# A nanobody against the helical face of ribosomal protein bS20

The binder covers a mostly helical surface of small ribosomal subunit protein bS20 from Gammaproteobacteria. A cluster of lysines dominates this surface, bordered by hydrophobic side chains, small polar residues and an acidic stretch.

Target sequence: MANTAQARKRVRQADTRRLRNMSQNSSMRTIIKKFNKMIESNMIKEAKEFFTDVVKKVDTMVTKKLIHLNRASRLKSRLSKKLAAHSSK

Starting nanobody (VHH): QVQLVESGGGLVQSGDSLRLSCTASGRISGFASIGWYRQAPGKRRELVADIIPDNFIIYADSVKGRFTISRDNTKDTVYLQMNSLKPEDTAVYYCNAFDSKTFDFYWGKGTQVTVSS

The two are predicted to dock like this:
Amino acid sequence: MANTAQARKRVRQADTRRLRNMSQNSSMRTIIKKFNKMIESNMIKEAKEFFTDVVKKVDTMVTKKLIHLNRASRLKSRLSKKLAAHSSK
Amino acid sequence: QVQLVESGGGLVQSGDSLRLSCTASGRISGFASIGWYRQAPGKRRELVADIIPDNFIIYADSVKGRFTISRDNTKDTVYLQMNSLKPEDTAVYYCNAFDSKTFDFYWGKGTQVTVSS
Repeated sequence: MANTAQARKRVRQADTRRLRNMSQNSSMRTIIKKFNKMIESNMIKEAKEFFTDVVKKVDTMVTKKLIHLNRASRLKSRLSKKLAAHSSK
Repeated sequence: QVQLVESGGGLVQSGDSLRLSCTASGRISGFASIGWYRQAPGKRRELVADIIPDNFIIYADSVKGRFTISRDNTKDTVYLQMNSLKPEDTAVYYCNAFDSKTFDFYWGKGTQVTVSS
């Protein structure tokens, strides 16, 4: 029979990791929404500064294997293009 | 309707410390982020520090190691502990919040910090 104490410990550890991963994904989505709202609110200088931190967060998510590199690259490219389009206006 | 009220600004000398507070009035549950911006005369408003969910904290490079942002979730209050103040830190400091439901920004009226040499 499996060790029930070890099984319960592993379930608790898996739940902790799942909650942390969900929190990391939620944080990334919030940062992106904040960035997009900065652009929509014509806070372009603030958005340029904030984009550096958006990139850092996205790259961290790749390092933690929470998103694939290709998804991260497409996301960064899309956000960079949005920023550039509003900066030339 | 949310209003942000800053306090703790003032005139200090180089090397001194100040602690800023930002308290929301009204319902502020669900802020996605809250933090501080500053604007010095003749300069654009810049980010100082920001708390994003899961305690992801951003600092401007110019304040890293000197300023510390913290949040008391039970009081919906954000603090900025400013140590080793320099004349370059002279600015109006604004509290800023990002609502998690409406995704709108809220700004305080600002508090003046003046650091003399």

Residues are numbered sequentially along each chain, not by an antibody scheme. Every structure and binding effect described here is computed rather than measured. Each mutant is built on and compared with the template, meaning the best design so far.

## The lysine cluster

F98D replaces a CDR3 ring that lies against target K33, K34 and K37. We'd expect this mutant to bind far more weakly than the template. It has no reliable docked position. A carboxylate might seem a natural partner for lysines, but their long hydrocarbon stems probably favor a flat, nonpolar neighbor.

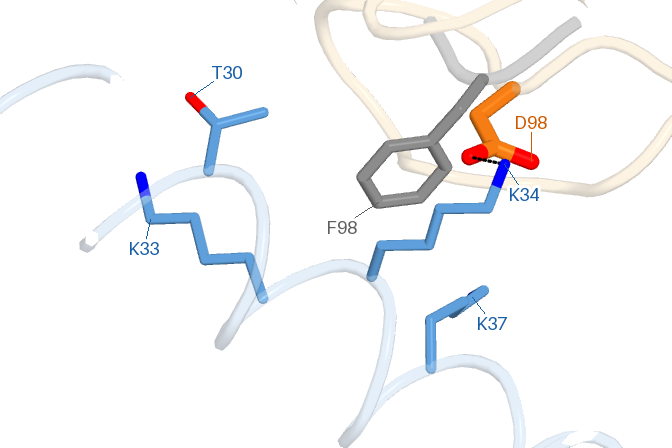
F98D beside target T30, K33, K34 and K37, with the old side chain gray, the new one orange and target residues blue. The close-ups each come from a single predicted structure, whose polar contacts are dashed; the description keeps to bonds found in a majority of the models.

D50E+F98E lengthens the CDR2 acid that forms a salt bridge with target K34 and puts glutamate in place of the same ring. This form is predicted to perform far worse than the template. No convincing complex emerges, and either lost packing or a displaced charge could be responsible.

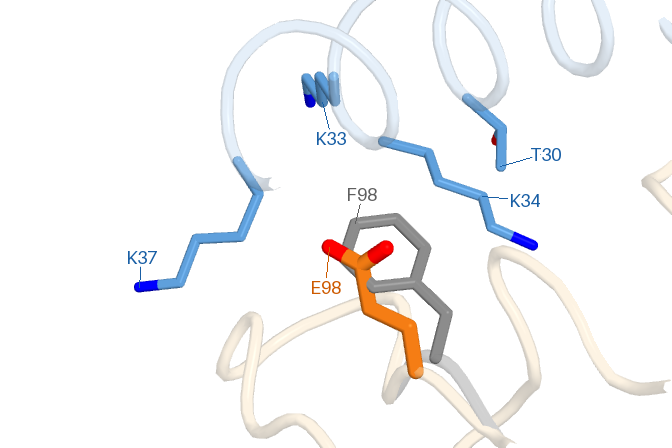
F98E overlaid on the template's pose, with target T30, K33, K34 and K37.

S33R changes a CDR1 serine that hydrogen-bonds to target K34. The model expects binding to fall sharply. It cannot place the binder with confidence, plausibly because arginine brings bulk and positive charge right up to that lysine.

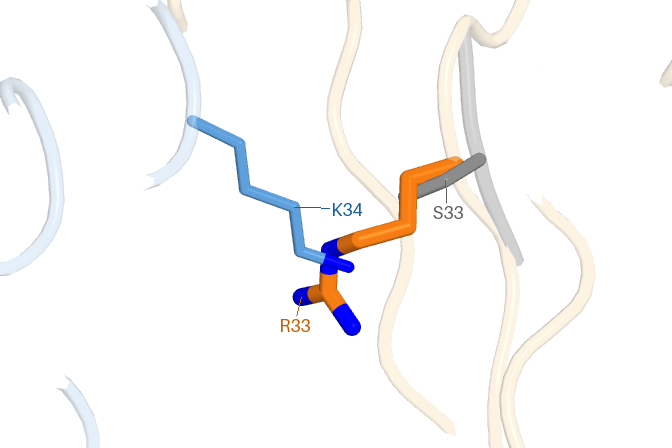
S33R overlaid on the template's pose, with target K34.

D54T+F105E alters a CDR2 contact with target S23 and a CDR3 ring resting on target K34, K37, M38 and M43. In the prediction, the pair renders the binder far less sticky. Its placement is uncertain. A charge beside the methionines may be costly, though the two effects cannot be separated.

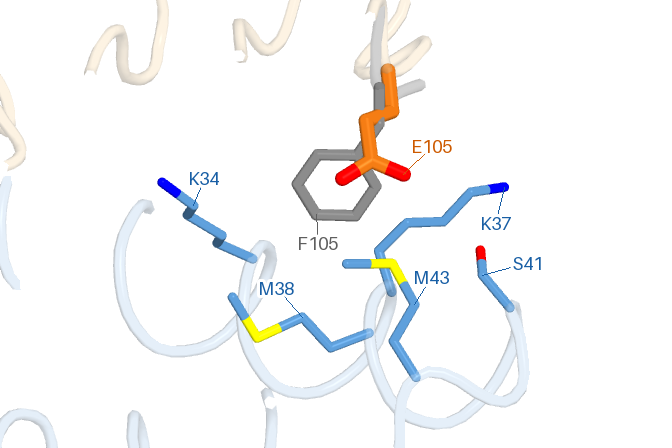
F105E overlaid on the template's pose, with target K34, K37, M38, S41 and M43.

D50Y+F98G exchanges the acid paired with target K34 for tyrosine, and the ring across the lysines for glycine. With both included, the binder is expected to underperform the template badly. It finds no dependable orientation, perhaps because the cluster loses two partners at once.

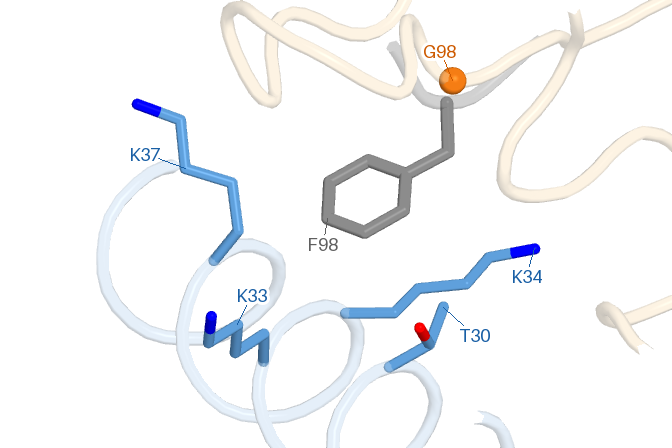
F98G overlaid on the template's pose, with target T30, K33, K34 and K37.

## The CDR3 rim

D104M, still on the starting design, removes a CDR3 salt bridge to target K37. We'd expect binding on par with the template's, and the swap is not kept. M104 makes no lasting contact, but binder F103 gains packing and a backbone hydrogen bond with target K37, and binder I52 meets target S27. These may offset the loss.

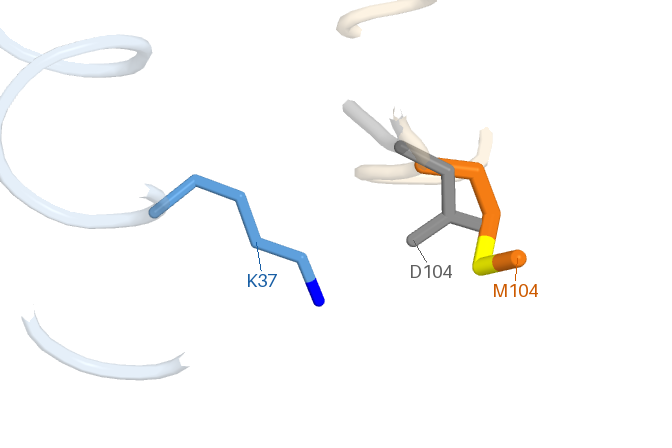
D104M beside target K37.

D104E lengthens that same partner of target K37 while keeping its charge. This form performs about as well as the template in the model, so D104 stays. The salt bridge survives and binder F103 again adds its backbone hydrogen bond. With similar results whether the bridge is present or absent, it appears dispensable.

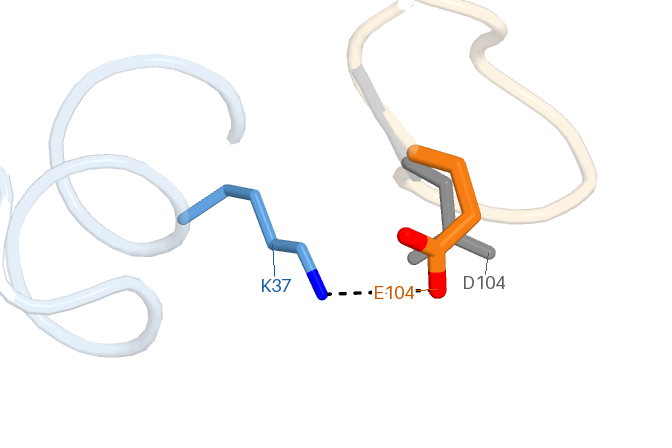
D104E beside target K37.

S100D puts an acid at a CDR3 position with no persistent target contact. The model expects binding to rise, and this mutant becomes the template. D100 forms a salt bridge with target K33, likely helping by giving that lysine a countercharge. Binder I52 and F56 also settle against target S27, and binder F103 gains a backbone hydrogen bond to target K37.

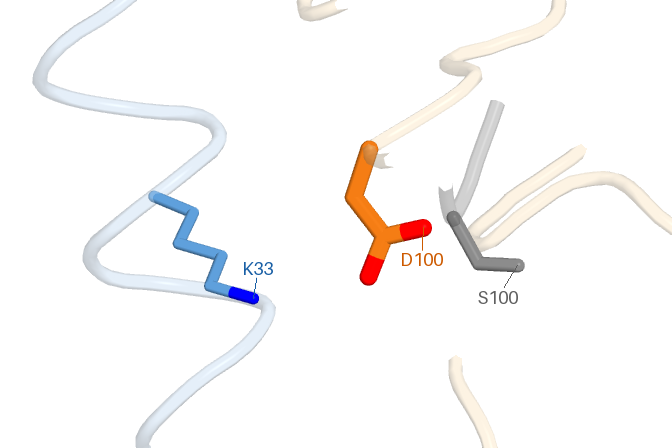
S100D beside target K33.

## CDR2 and the center of the face

D50N neutralizes the acid paired with target K34 while nearly preserving its shape. The swap leaves the modelled binder far less sticky than the template. No well-defined complex remains, which suggests that the charge itself matters here.

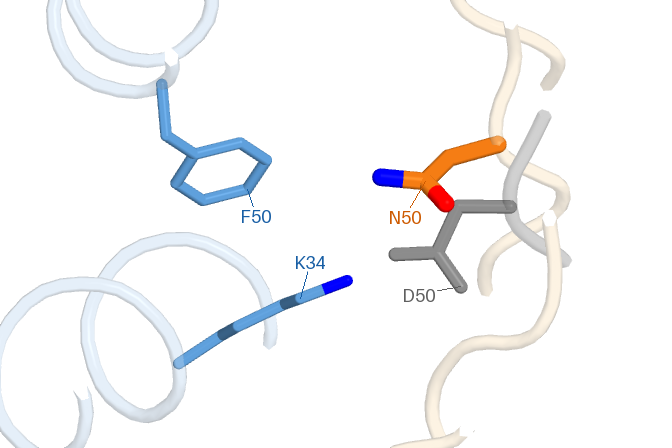
D50N beside target K34 and F50.

I58V+D104L trims a CDR2 side chain lying on target F50 and D53, and replaces an acid that now only grazes target K37. Carrying both, the binder is predicted to underperform the template. V58 just brushes target D53, and L104 stays marginal at target K37. Contacts from binder I52 to target S27 and binder F103 to target E40 disappear. Since position 104 tolerates other swaps, reduced packing at 58 is the likelier cause, though it is not isolated.

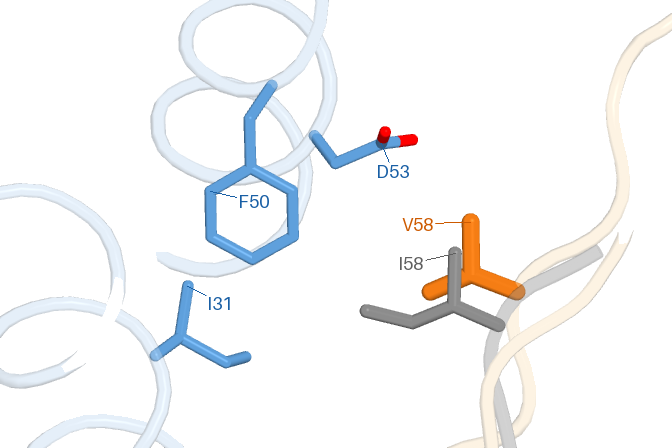
I58V beside target I31, F50 and D53.

F98Y adds a hydroxyl to the ring spanning target K33, K34 and K37. We'd expect weaker binding than the template's. Y98 touches all three lysines, while binder D54 gains a hydrogen bond to target S23 and binder F56 leaves target S27. These contacts do not clearly explain the decline.

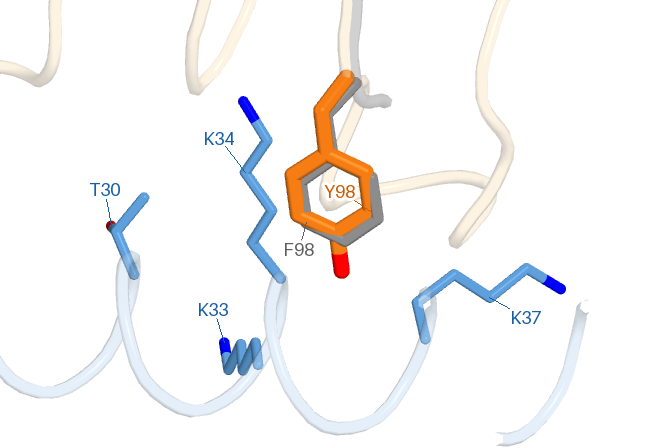
F98Y beside target T30, K33, K34 and K37.

## The loops along the lysine-bearing helix

A32G+F103E changes a CDR1 alanine that skims target T30 and a CDR3 residue that lies on target K37 and E40, with a backbone hydrogen bond to the lysine. This form is predicted to perform better than the template, and both swaps carry forward alongside S100D.

G32 remains peripheral, and E103 keeps only the backbone bond. Binder D100 gains packing and a hydrogen bond at target T30, and binder D54 bonds to target S23, although some CDR2 packing on target S27 and T30 goes. Extra negative charge near the lysines or a small loop adjustment could explain the gain, and neither swap can be credited alone.

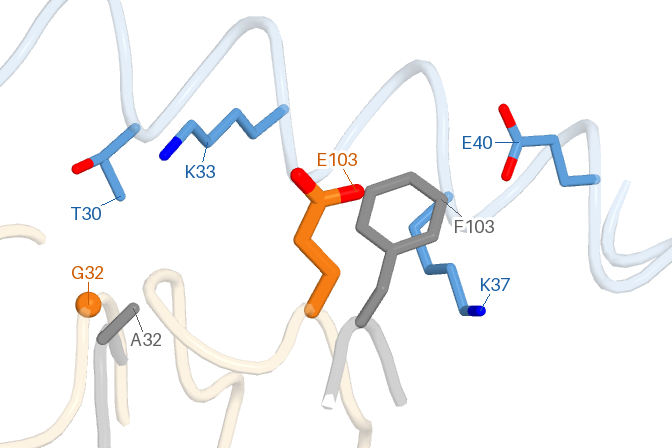
F103E and A32G with target T30, K33, K37 and E40.

I52T+D100V alters a CDR2 isoleucine seated on target T30, I31 and F50, plus the aspartate that now hydrogen-bonds to target T30 and has a backbone bond with target K33. The model expects binding to fall steeply. Binder T52 and D54 hydrogen-bond to target S27 while binder P53 loses its bond there, and V100 merely rests against target T30 and K33. The new contacts apparently cannot replace hydrophobic packing at one site and polar bonding at the other.

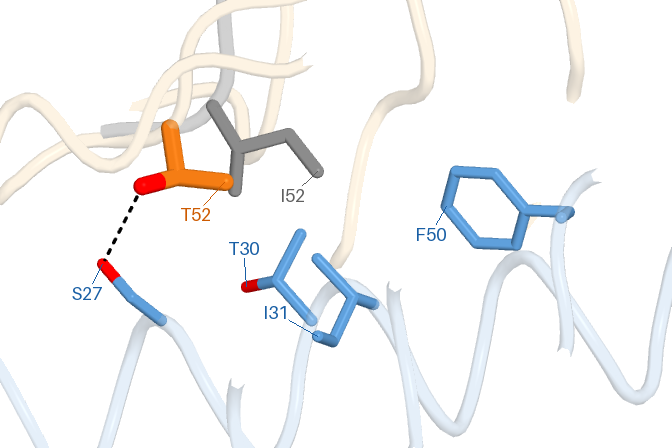
I52T beside target S27, T30, I31 and F50.

F98I+D100V puts branched aliphatic residues in place of the ring on the lysine cluster and the acid at target T30 and K33. Together they make the binder far less sticky in the prediction. With no trustworthy docking to inspect, loss of the flat ring and loss of the acid are both plausible causes.

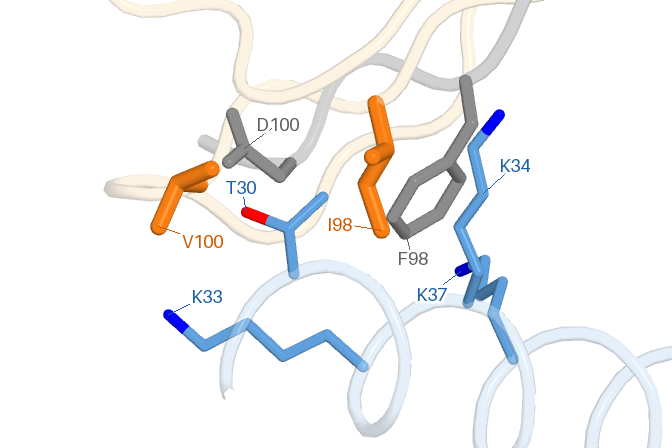
F98I and D100V with target T30, K33, K34 and K37.

I58W+D100F brings large aromatics to the isoleucine's site on target F50 and D53 and the aspartate's site at target T30 and K33. With these included, the binder is expected to trail the template by a wide margin. Its position is unresolved, possibly through crowding or the missing carboxylate.

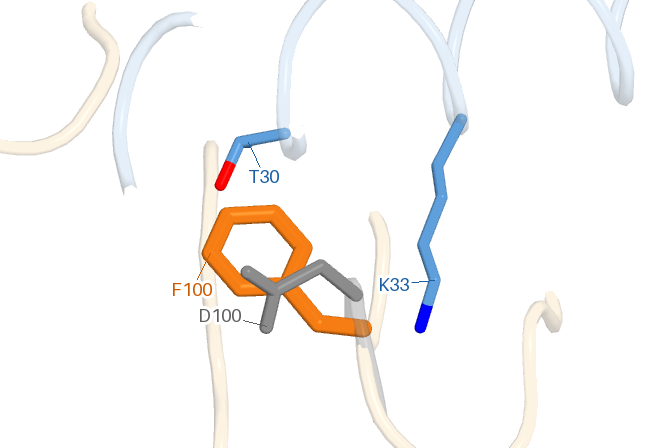
D100F beside target T30 and K33.

## CDR3 at the methionines and lysines

F105Y adds a hydroxyl to the ring touching target K34, K37, M38 and M43. We'd expect much weaker binding than the template's. Y105 hydrogen-bonds to the backbone of target K34 and keeps its packing except at target M43. This partly hydrophobic site may accommodate an added polar group poorly, even one with a bonding partner.

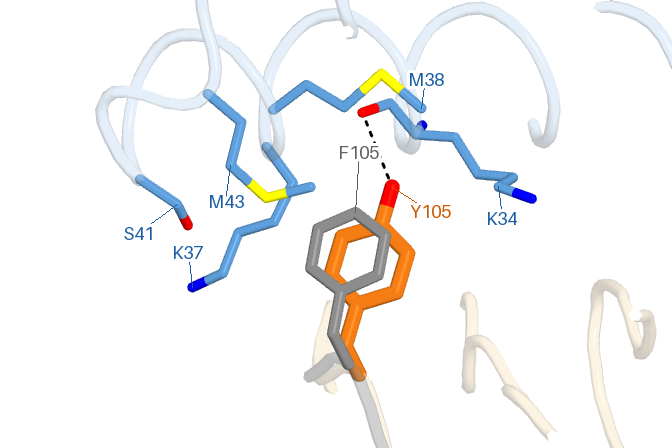
F105Y beside target K34, K37, M38, S41 and M43.

P53G+F105L replaces a CDR2 proline that has a backbone hydrogen bond to target S27, and trades the ring by the methionines for leucine. The model expects binding to rise, and both swaps enter the template.

G53 scarcely reaches target S27, but binder I52 takes up a backbone bond and packing there. L105 touches only target K37, binder N96 gains a hydrogen bond to target K34, and binder D54 leaves target S23. A more flexible CDR2 and a smaller nonpolar residue at 105 may let their neighbors seat better, though their separate contributions are unknown.

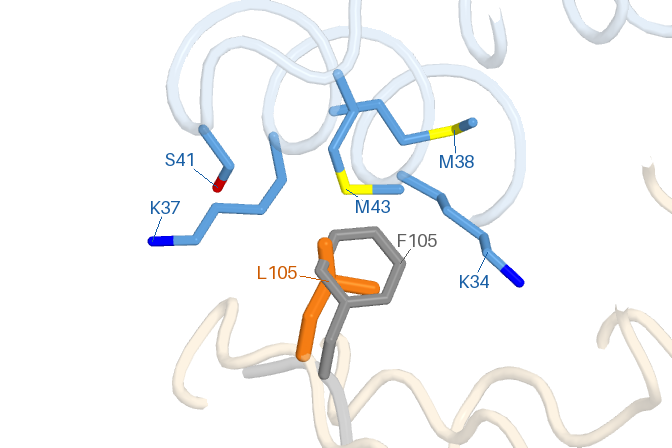
F105L beside target K34, K37, M38, S41 and M43.

F98Q substitutes a neutral amide for the ring that now covers target T30, K33, K34 and K37. The swap renders the binder less sticky in the model and is not kept. Q98 touches only target K34. Binder E103 reaches target K33 and binder D104 pairs with target K37, but backbone bonds from binder L47 to target E49 and binder I52 to target S27 are lost. Glutamine probably offers too little nonpolar surface to span the cluster.

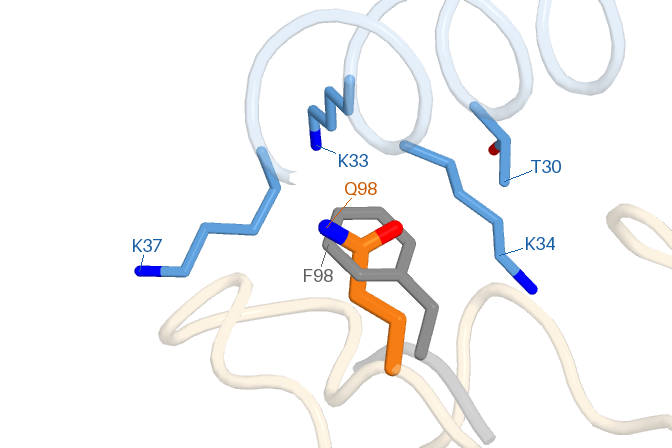
F98Q beside target T30, K33, K34 and K37.

## The whole interface

The best design is A32G+P53G+S100D+F103E+F105L. It is predicted to bind far better than the starting nanobody, with a confidently modelled interface.

Final sequence: QVQLVESGGGLVQSGDSLRLSCTASGRISGFGSIGWYRQAPGKRRELVADIIGDNFIIYADSVKGRFTISRDNTKDTVYLQMNSLKPEDTAVYYCNAFDDKTEDLYWGKGTQVTVSS

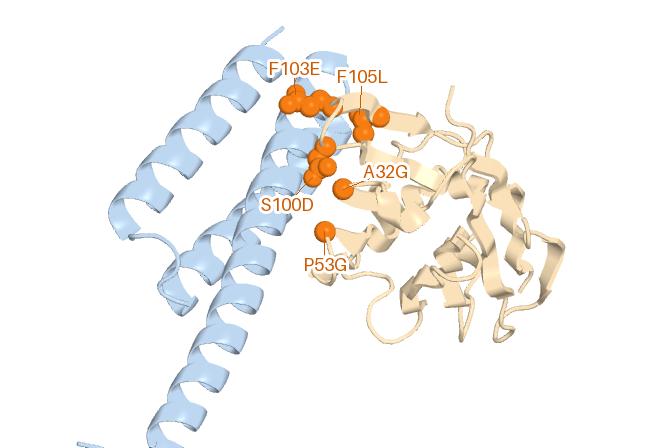
The final complex, with the target pale blue, the binder pale orange and side chains that differ from the start as orange spheres.

The predictions favor a binder that serves both the stems and the charged tips of the target's lysines. Phenylalanine at binder 98 spans the cluster, and even tyrosine falls short of it. Target K34 wants the charge of binder D50, accompanied by hydrogen bonds from the small S33 and from N96. Aspartate at binder 100 suits target T30 and K33, while binder 104 appears tolerant.

Around that center, the predictions favor keeping isoleucine at binder 52 and 58, although the evidence comes from double mutants. Binder 105 fares best as a nonpolar residue, and G32 with E103, like G53 with L105, is supported only as a pair. The changes to avoid are an acid or amide at 98, a neutral residue at 50, a bulky cation at 33, a polar tip at 105 and, less certainly, a hydrophobic residue at 100.